A nanobody against a CATRA-associated small protein

How do you grip a surface that sets carboxylates right beside greasy side chains? Acidic groups are costly to take out of water unless they find polar partners, while leucine and methionine favor burial. This is the problem posed by our target, a CATRA-Associated Small Protein domain-containing protein from Pseudonocardiaceae. Nothing here has been made or tested; structures and outcomes alike are computed.

The target sequence, possibly one domain of the protein: MLEREARNDALDVLDDLLGWELPSDRWPEVSARLTALAAAVRANDSAGVTAATVQLELISPLMGPGMGKEPTVPPTDAVREQQAEIVDSLRDKPDDDHPRTG

The starting nanobody: QVQLVESGGGLVQAGGSLRLSCGASGTGVRMRAVGWYRQASGKQRELVASIGSSGRTKYADSVKGRFTISRDNAKNTVYLQMNSLKPEDTAVYYCKALILYDGTNSYYWGQGTQVTVSS

In silico complex, binder last:
């Protein structure tokens, strides 16, 4: 039971992540933050999902620590698999039943 | 296809203001995350300000309180309002954006706009 806003924000950042390019030694930190996000999703913890989503975005190429001179690389296969599993989990979860006014 | 168009650079007196724009054009183009970078002559390119997909902003310490990044979703445009400009702000300013186009996120760079602050 995740609030729609928390779910949609997580899906947005997870989709963005597939286009990130980071120094190779930064991907383990991304993996750790994906692990935290996954745990919040499993717990149906909307506040936890929102917090983990913010922490994930803060290490993105445009939000994180300043650019180094190091070569950057796209996500590893392991990170891509983590991302896909979380996306699948988010799509399998029902939204909170709060009204959507159209 | 996808184009990033920068504008708003120029010559300004110290203490003055400029507003830079970075717009994305093209069918089915969405700007996701956007950063403004600058490169002074003989220096490394540095991130000045960024706005993420969630709307969260971040600023380099050297510009906090003087620069403001914002976006206009209807125009697919991001702005950098630069106030209280100093000669140290003189640089070529570049927009870099993560853009969703045709189901794919990719980074694009603008070609840069010169900002010159005279004392």
């Amino acid at each position: 039971m995740l609030e729609r806003e928390a779910r949609n924000d997580a899906l947005d950042v997870l989709d963005d992540l597939l286009g990130w390019e980071l120094p190779s030694d930064r991907w383990p930190e991304v993996s750790a933050r994906l692990t935290a996000l996954a745990a919040a999703v499993r717990a149906n913890d909307s506040a936890g999902v929102t917090a983990a989503t913010v922490q994930l975005e803060l290490i993105s190429p445009l939000m994180g620590p300043g650019m180094g001179k190091e070569p950057t690389v796209p996500p590893t296969d392991a990170v891509r698999e983590q991302q896909a599993e979380i996306v699948d989990s988010l799509r399998d979860k029902p939204d909170d039943d709060h009204p959507r006014t159209g | 296809q996808v184009q990033l168009v920068e504008s708003g650079g120029g010559l300004v007196q110290a203490g003055g203001s400029l507003r830079l724009s970075c717009g994305a054009s093209g069918t089915g183009v969405r700007m996701r995350a956007v950063g403004w970078y600058r490169q002074a002559s003989g220096k490394q390119r540095e991130l000045v300000a960024s706005i993420g997909s969630s709307g969260r902003t971040k600023y380099a310490d050297s510009v906090k309180g003087r620069f403001t990044i914002s976006r206009d979703n209807a125009k697919n445009t991001v702005y950098l309002q630069m106030n209280s400009l100093k000669p140290e702000d003189t640089a070529v300013y570049y927009c870099k954006a993560l853009i969703l186009y045709d189901g794919t996120n990719s980074y694009y760079w603008g070609q840069g706009t010169q900002v010159t602050v005279s004392s």

Numbering runs sequentially along each chain, without an antibody scheme. The site combines helical target residues, including Asp12, Asp16 and Glu57, with loop residues, including Leu62 and Met63. A script picks the changes, always in the binder, and applies them to the best design so far, which we call the parent.

1. We begin with p.Val34Thr/p.Ser53Tyr/p.Leu98Ile. Val34 grazes target Leu62, Ser53 hydrogen-bonds to Asp16 and through its backbone to Glu57, and Leu98 rests on Asp16 and Gly19. When modeled, the combination appears to impair binding severely. No reliable pose emerges. Tyrosine may be too large for the serine's place, but we cannot separate the three changes.

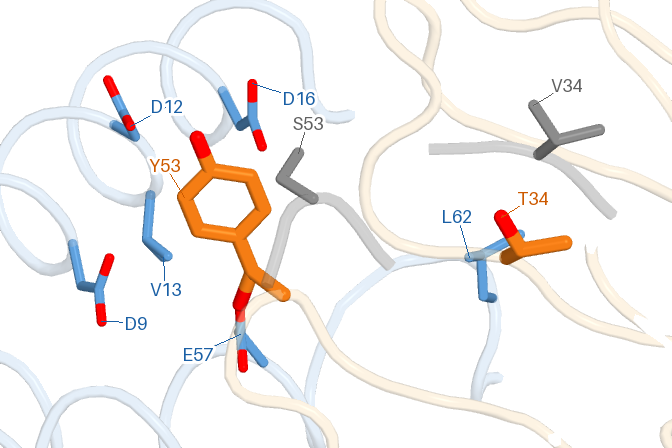
Changes p.Ser53Tyr/p.Val34Thr near target Asp16, Glu57 and Leu62, with old side chains gray, new ones orange and target residues blue. Only one of the repeated predictions is pictured each time, with dashes for its possible hydrogen bonds; the discussion ignores those that don't recur across predictions.

2. In p.Ser53Arg/p.Tyr107Arg, we replace that same serine and a CDR3 tyrosine lying against target Trp20, Pro61 and Leu62. Next to the parent, this variant is predicted to bind far worse. Its placement is uncertain, so adding positive charge is apparently not enough, even at an acidic site.

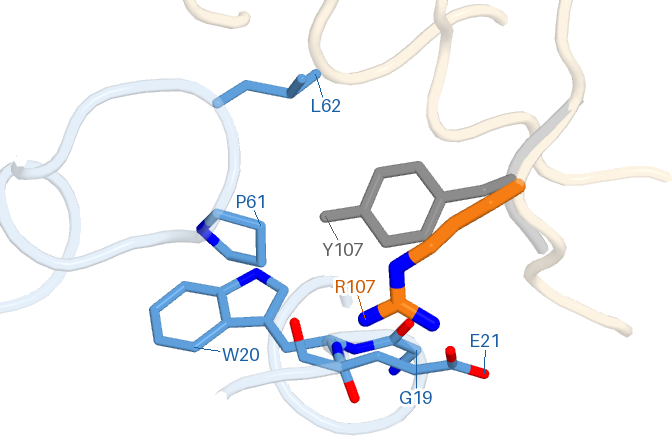
Change p.Tyr107Arg overlaid on the parent's pose, near target Trp20, Pro61 and Leu62.

3. With p.Ala33Thr/p.Tyr107Trp, we alter that tyrosine and a CDR1 alanine that brushes target Leu62. The variant loses much of its predicted affinity. There is no dependable pose to inspect, though both side chains grow and crowding is conceivable.

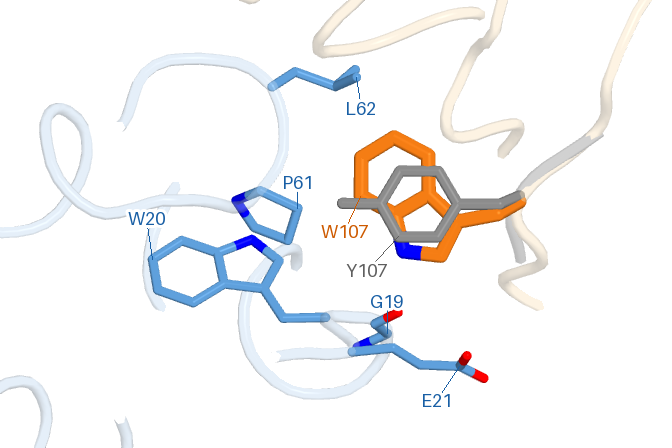
Change p.Tyr107Trp overlaid on the parent's pose, beside target Trp20, Pro61 and Leu62.

4. Now take p.Gly52Phe/p.Ser54Lys in CDR2. Gly52 lightly touches target Glu57 and Met63, and Ser54 hydrogen-bonds to Glu57. The modeled interaction suffers badly, and the binder finds no settled position. Perhaps this loop sits too close to the target for such large side chains.

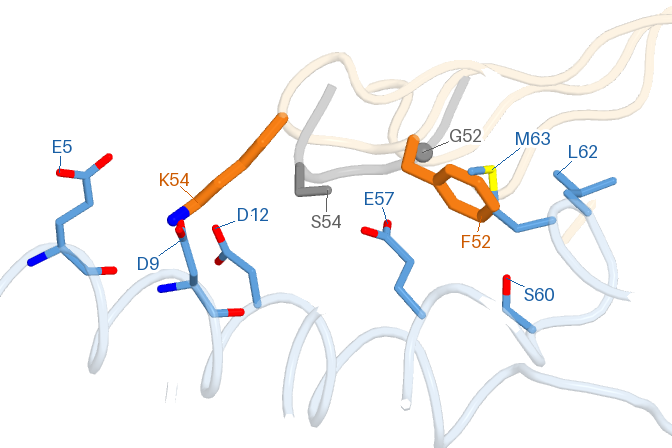
Changes p.Ser54Lys/p.Gly52Phe overlaid on the parent's pose, near target Asp9, Glu57 and Met63.

5. Consider p.Arg56Phe/p.Asn105Trp. Arg56, in CDR2, leans on target Val54, and Asn105, in CDR3, hydrogen-bonds to the backbone of Asp15. Predicted affinity is lower than the parent's. Without a trustworthy pose, contacts cannot tell us which ring is at fault.

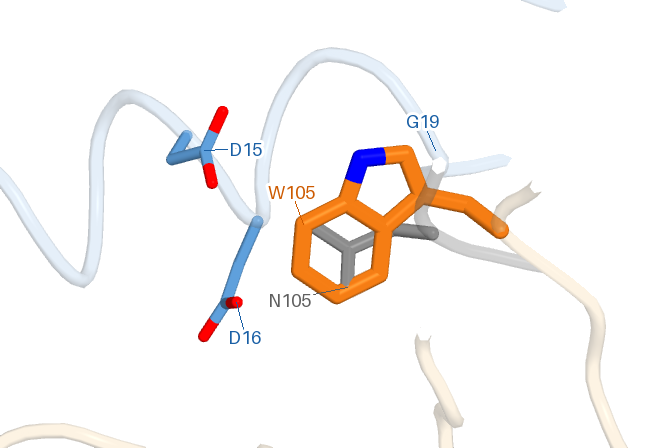
Change p.Asn105Trp with target Asp15, Asp16 and Gly19.

6. We model p.Arg56Leu/p.Asn105Trp, replacing the same contacts with target Val54 and Asp15. The pair appears to enhance binding and becomes the parent. Leu56 nestles among Val54, Glu57, Leu58 and Met63, while Trp105 covers Asp15, Asp16, Leu18 and Gly19; binder Tyr107 lets go of Trp20. Only position 56 differs from variant 5, so leucine is favored over phenylalanine here, probably because it fits this largely nonpolar patch better.

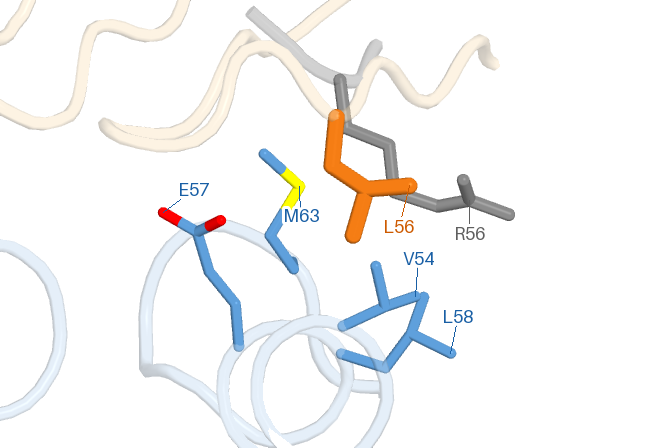
Change p.Arg56Leu with target Val54, Glu57, Leu58 and Met63.

7. In p.Ala33Leu/p.Leu98Arg, the old alanine skims target Asp16 and Leu62, and the old leucine contacts Asp16 and Gly19. This variant is expected to bind worse than its parent. The pose shifts: Leu33 meets Glu57, Leu62 and Met63, and Arg98 touches Asp16 without a salt bridge. Binder Arg30 and Arg32 gain bridges to Asp9 and Glu57, but Arg32 loses contacts along Asp12, Asp15 and Asp16. The new pairings seemingly fail to repay the displacement.

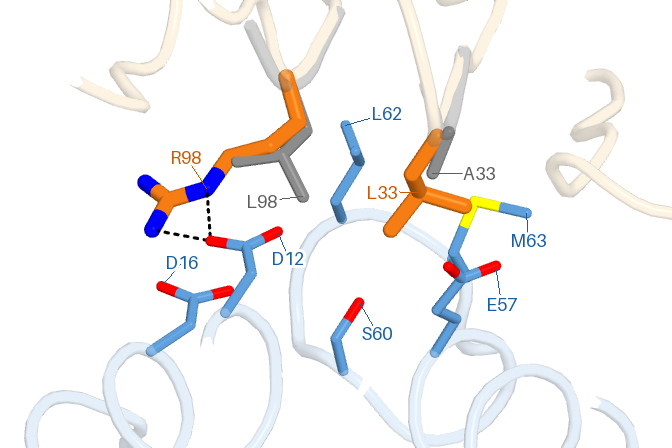
Changes p.Ala33Leu/p.Leu98Arg, with the two binders overlaid, near target Asp16, Glu57, Leu62 and Met63.

8. Next comes p.Arg30Tyr/p.Leu56Arg. Arg30 has no lasting target contact, while Leu56 occupies the patch around target Val54 and Leu58. Predicted affinity drops sharply, and no convincing pose remains. Giving up the leucine's packing is a plausible cause, although Tyr30 may contribute.

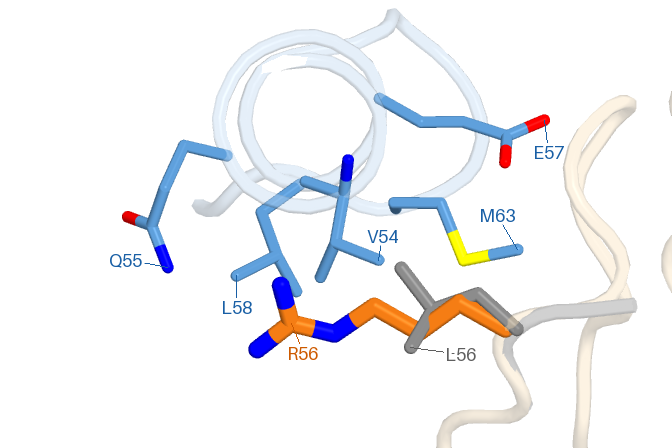
Change p.Leu56Arg overlaid on the parent's pose, near target Val54, Glu57, Leu58 and Met63.

9. In p.Gly52Asp/p.Trp105Phe, we change the glycine beside target Glu57 and Met63 and the tryptophan spanning Asp15 to Gly19. The computed interaction suffers heavily. The pose is unresolved, but a carboxylate introduced next to Glu57 could well be repelled.

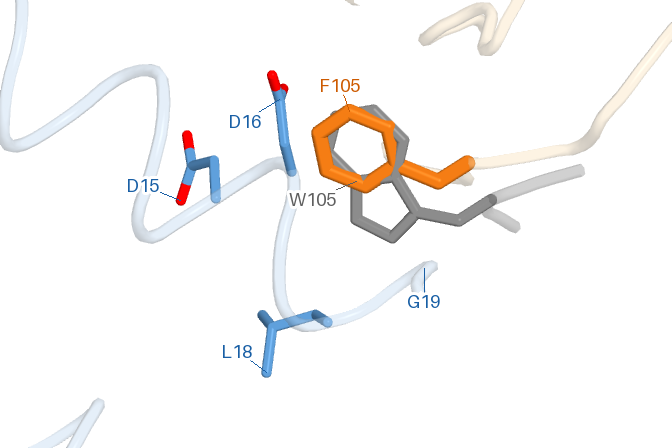
Change p.Trp105Phe overlaid on the parent's pose, near target Asp15, Asp16, Leu18 and Gly19.

10. Take p.Ser50Val/p.Ser54Tyr/p.Tyr107Trp. Ser50 hydrogen-bonds to the target's Leu62 backbone and contacts Met63, Ser54 touches Asp9 and bonds to Glu57, and Tyr107 lies on Pro61 and Leu62. Against the parent, predicted affinity is far lower, with no credible pose. Losing two well-placed serine hydroxyls may matter, as may the added bulk.

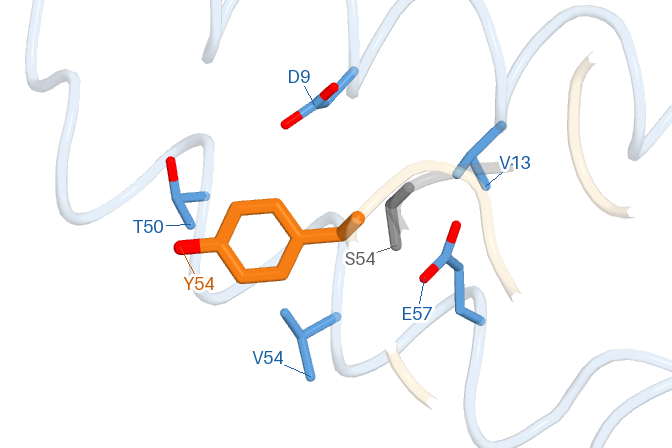
Change p.Ser54Tyr with target Asp9, Val13, Val54 and Glu57.

11. We turn to p.Ser54Gly/p.Leu56Tyr, replacing a hydrogen-bond partner of target Glu57 and the leucine against Val54 and Leu58. In the model, this appears to weaken binding greatly. No pose is dependable. Glycine has no hydroxyl to offer, and tyrosine may share phenylalanine's difficulty at position 56.

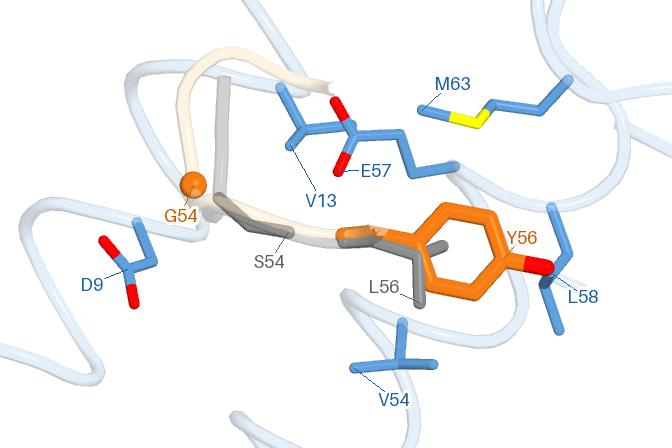
Changes p.Leu56Tyr/p.Ser54Gly overlaid on the parent's pose, near target Val54, Glu57, Leu58 and Met63.

12. Now consider p.Arg32Lys/p.Ser54Thr. Arg32, in CDR1, forms salt bridges with target Asp12, Asp15 and Asp16 and bonds to the Asp12 backbone; Ser54 engages Asp9 and Glu57. This variant is predicted to bind better than the parent, and we carry it forward. Lys32 engages only Asp16, keeping that salt bridge. Thr54 retains a hydrogen bond to Glu57 and packs against it as well as Asp9. The extra methyl may improve the fit, but neither change is tested alone.

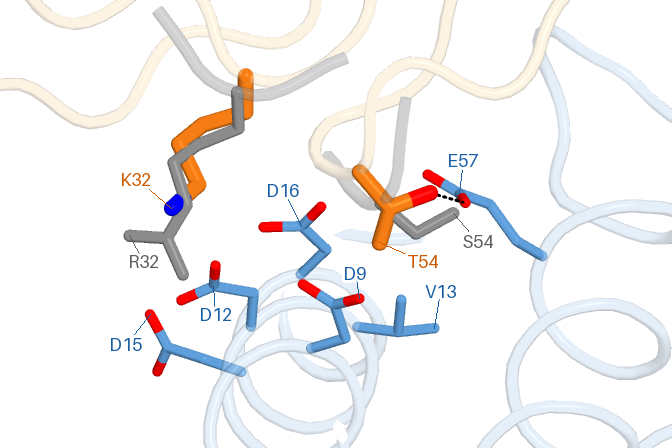
Changes p.Arg32Lys/p.Ser54Thr with target Asp9, Asp12, Asp15, Asp16 and Glu57.

13. In p.Ser53Thr/p.Lys58Ala, the serine links target Asp16 and Glu57, while the CDR2 lysine lies along Met63 and hydrogen-bonds to its backbone. The variant loses a great deal of predicted affinity. Thr53 touches Asp12 and bonds to Glu57, but no longer to Asp16. Ala58 still reaches Met63, without the hydrogen bond. Either missing bond could matter.

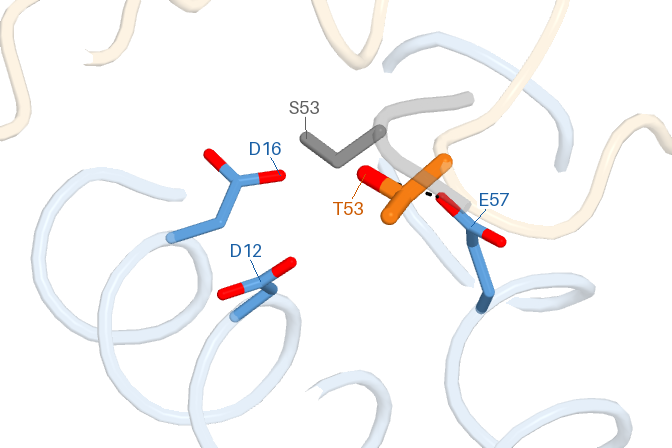
Change p.Ser53Thr with target Asp12, Asp16 and Glu57.

14. With p.Gly52Ser/p.Tyr107Ser, we replace the glycine near target Glu57 and Met63 and the ring on Pro61 and Leu62. The predicted interaction suffers greatly. Ser52 gains a hydrogen bond to Glu57 and binder Ser50 packs against Leu62, but Ser107 makes no stable contact. The lost aromatic packing probably outweighs those gains, unless Ser52 itself strains the loop.

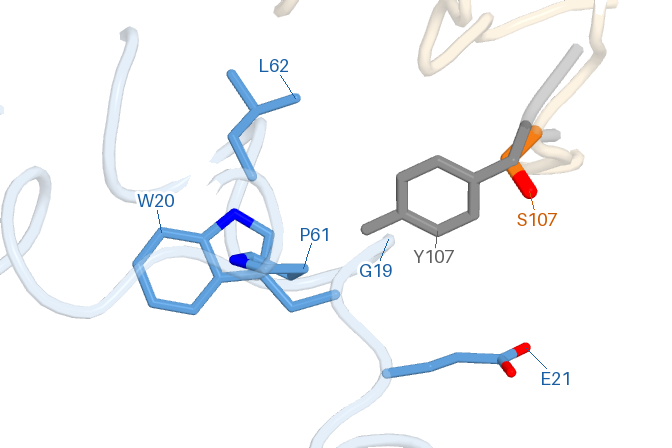
Change p.Tyr107Ser with target Trp20, Glu21, Pro61 and Leu62.

15. The changes p.Val34Tyr/p.Ser50Arg/p.Lys96Arg all border target Leu62: Val34 grazes it, Ser50 bonds to its backbone, and Lys96 rests against it. Computed affinity falls far below the parent's. The binder docks differently, with Arg50 forming salt bridges to Asp16 and Glu57, Arg96 to Glu5 and Asp9, and Tyr34 making no steady contact. Charge pairing seems a poor substitute for the fit around Leu62.

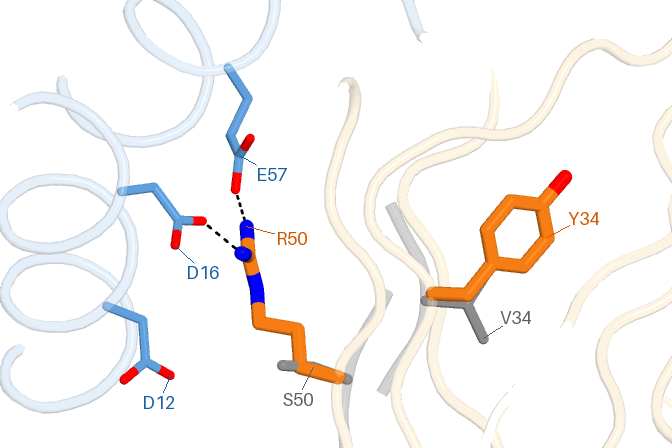
Changes p.Ser50Arg/p.Val34Tyr, with the two binders overlaid, near target Asp12, Asp16 and Glu57.

16. We model p.Ser53Thr/p.Trp105Phe/p.Ser106Gly. Ser53 bonds to target Asp16 and Glu57, Trp105 spans Asp15 to Gly19, and Ser106 has no regular target contact. The combination appears to enhance binding, and we keep it. Thr53 preserves both hydrogen bonds and adds packing on Asp12 and Asp16. Phe105 covers Asp16, Leu18 and Gly19, while Gly106 stays clear of the target. Binder Ala33 now packs on Leu62, and Tyr107 trades that residue for a hydrogen bond to the Glu21 backbone. Credit cannot be divided, but since Thr53 and Phe105 are accommodated here, suspicion falls on Ala58 in variant 13 and Asp52 in variant 9.

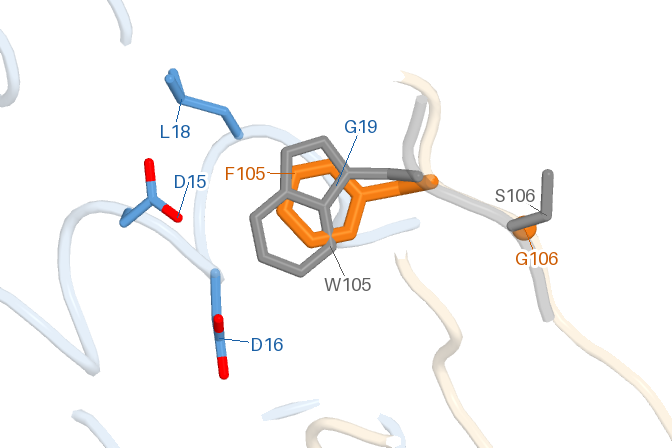
Changes p.Trp105Phe/p.Ser106Gly with target Asp15, Asp16, Leu18 and Gly19.

Variant 16 is our best design, carrying p.Arg32Lys/p.Ser53Thr/p.Ser54Thr/p.Arg56Leu/p.Asn105Phe/p.Ser106Gly. It is predicted to bind far better than the starting nanobody, with a confidently modeled interface.

Its sequence: QVQLVESGGGLVQAGGSLRLSCGASGTGVRMKAVGWYRQASGKQRELVASIGTTGLTKYADSVKGRFTISRDNAKNTVYLQMNSLKPEDTAVYYCKALILYDGTFGYYWGQGTQVTVSS

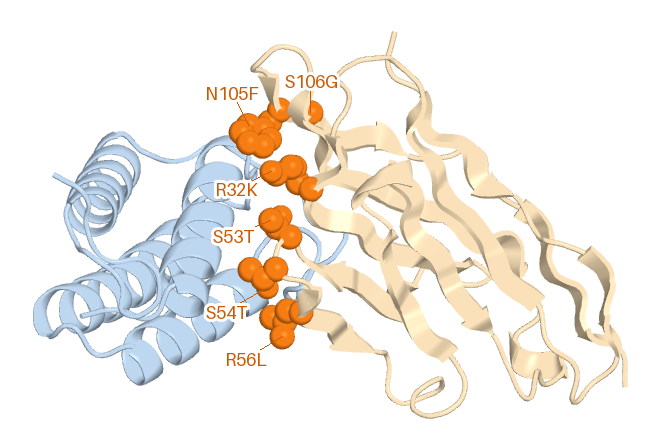
The final complex, with the target pale blue, the binder pale orange and side chains that differ from the start as orange spheres.

So what does this target want? At its acidic residues, the predictions favor compact polar partners: threonines at binder positions 53 and 54 bonding to target Asp16 and Glu57, and Lys32 pairing with Asp16. For packing, they favor leucine at 56 against target Val54, Leu58 and Met63, an aromatic ring at 105 over Leu18 and Gly19, and tyrosine at 107 on Pro61. They also favor keeping binder Ser50 and Lys58, which bond to the backbone of target Leu62 and Met63. Binder Ala33 and Lys96 flank Leu62, and framework Tyr37 and Arg45 cover Met67.

The warnings are less certain, because changes come in groups. The predictions argue against replacing Gly52 or Tyr107, putting large side chains at 50, 53 or 54, placing a ring at 56, and adding arginines simply because the target is acidic.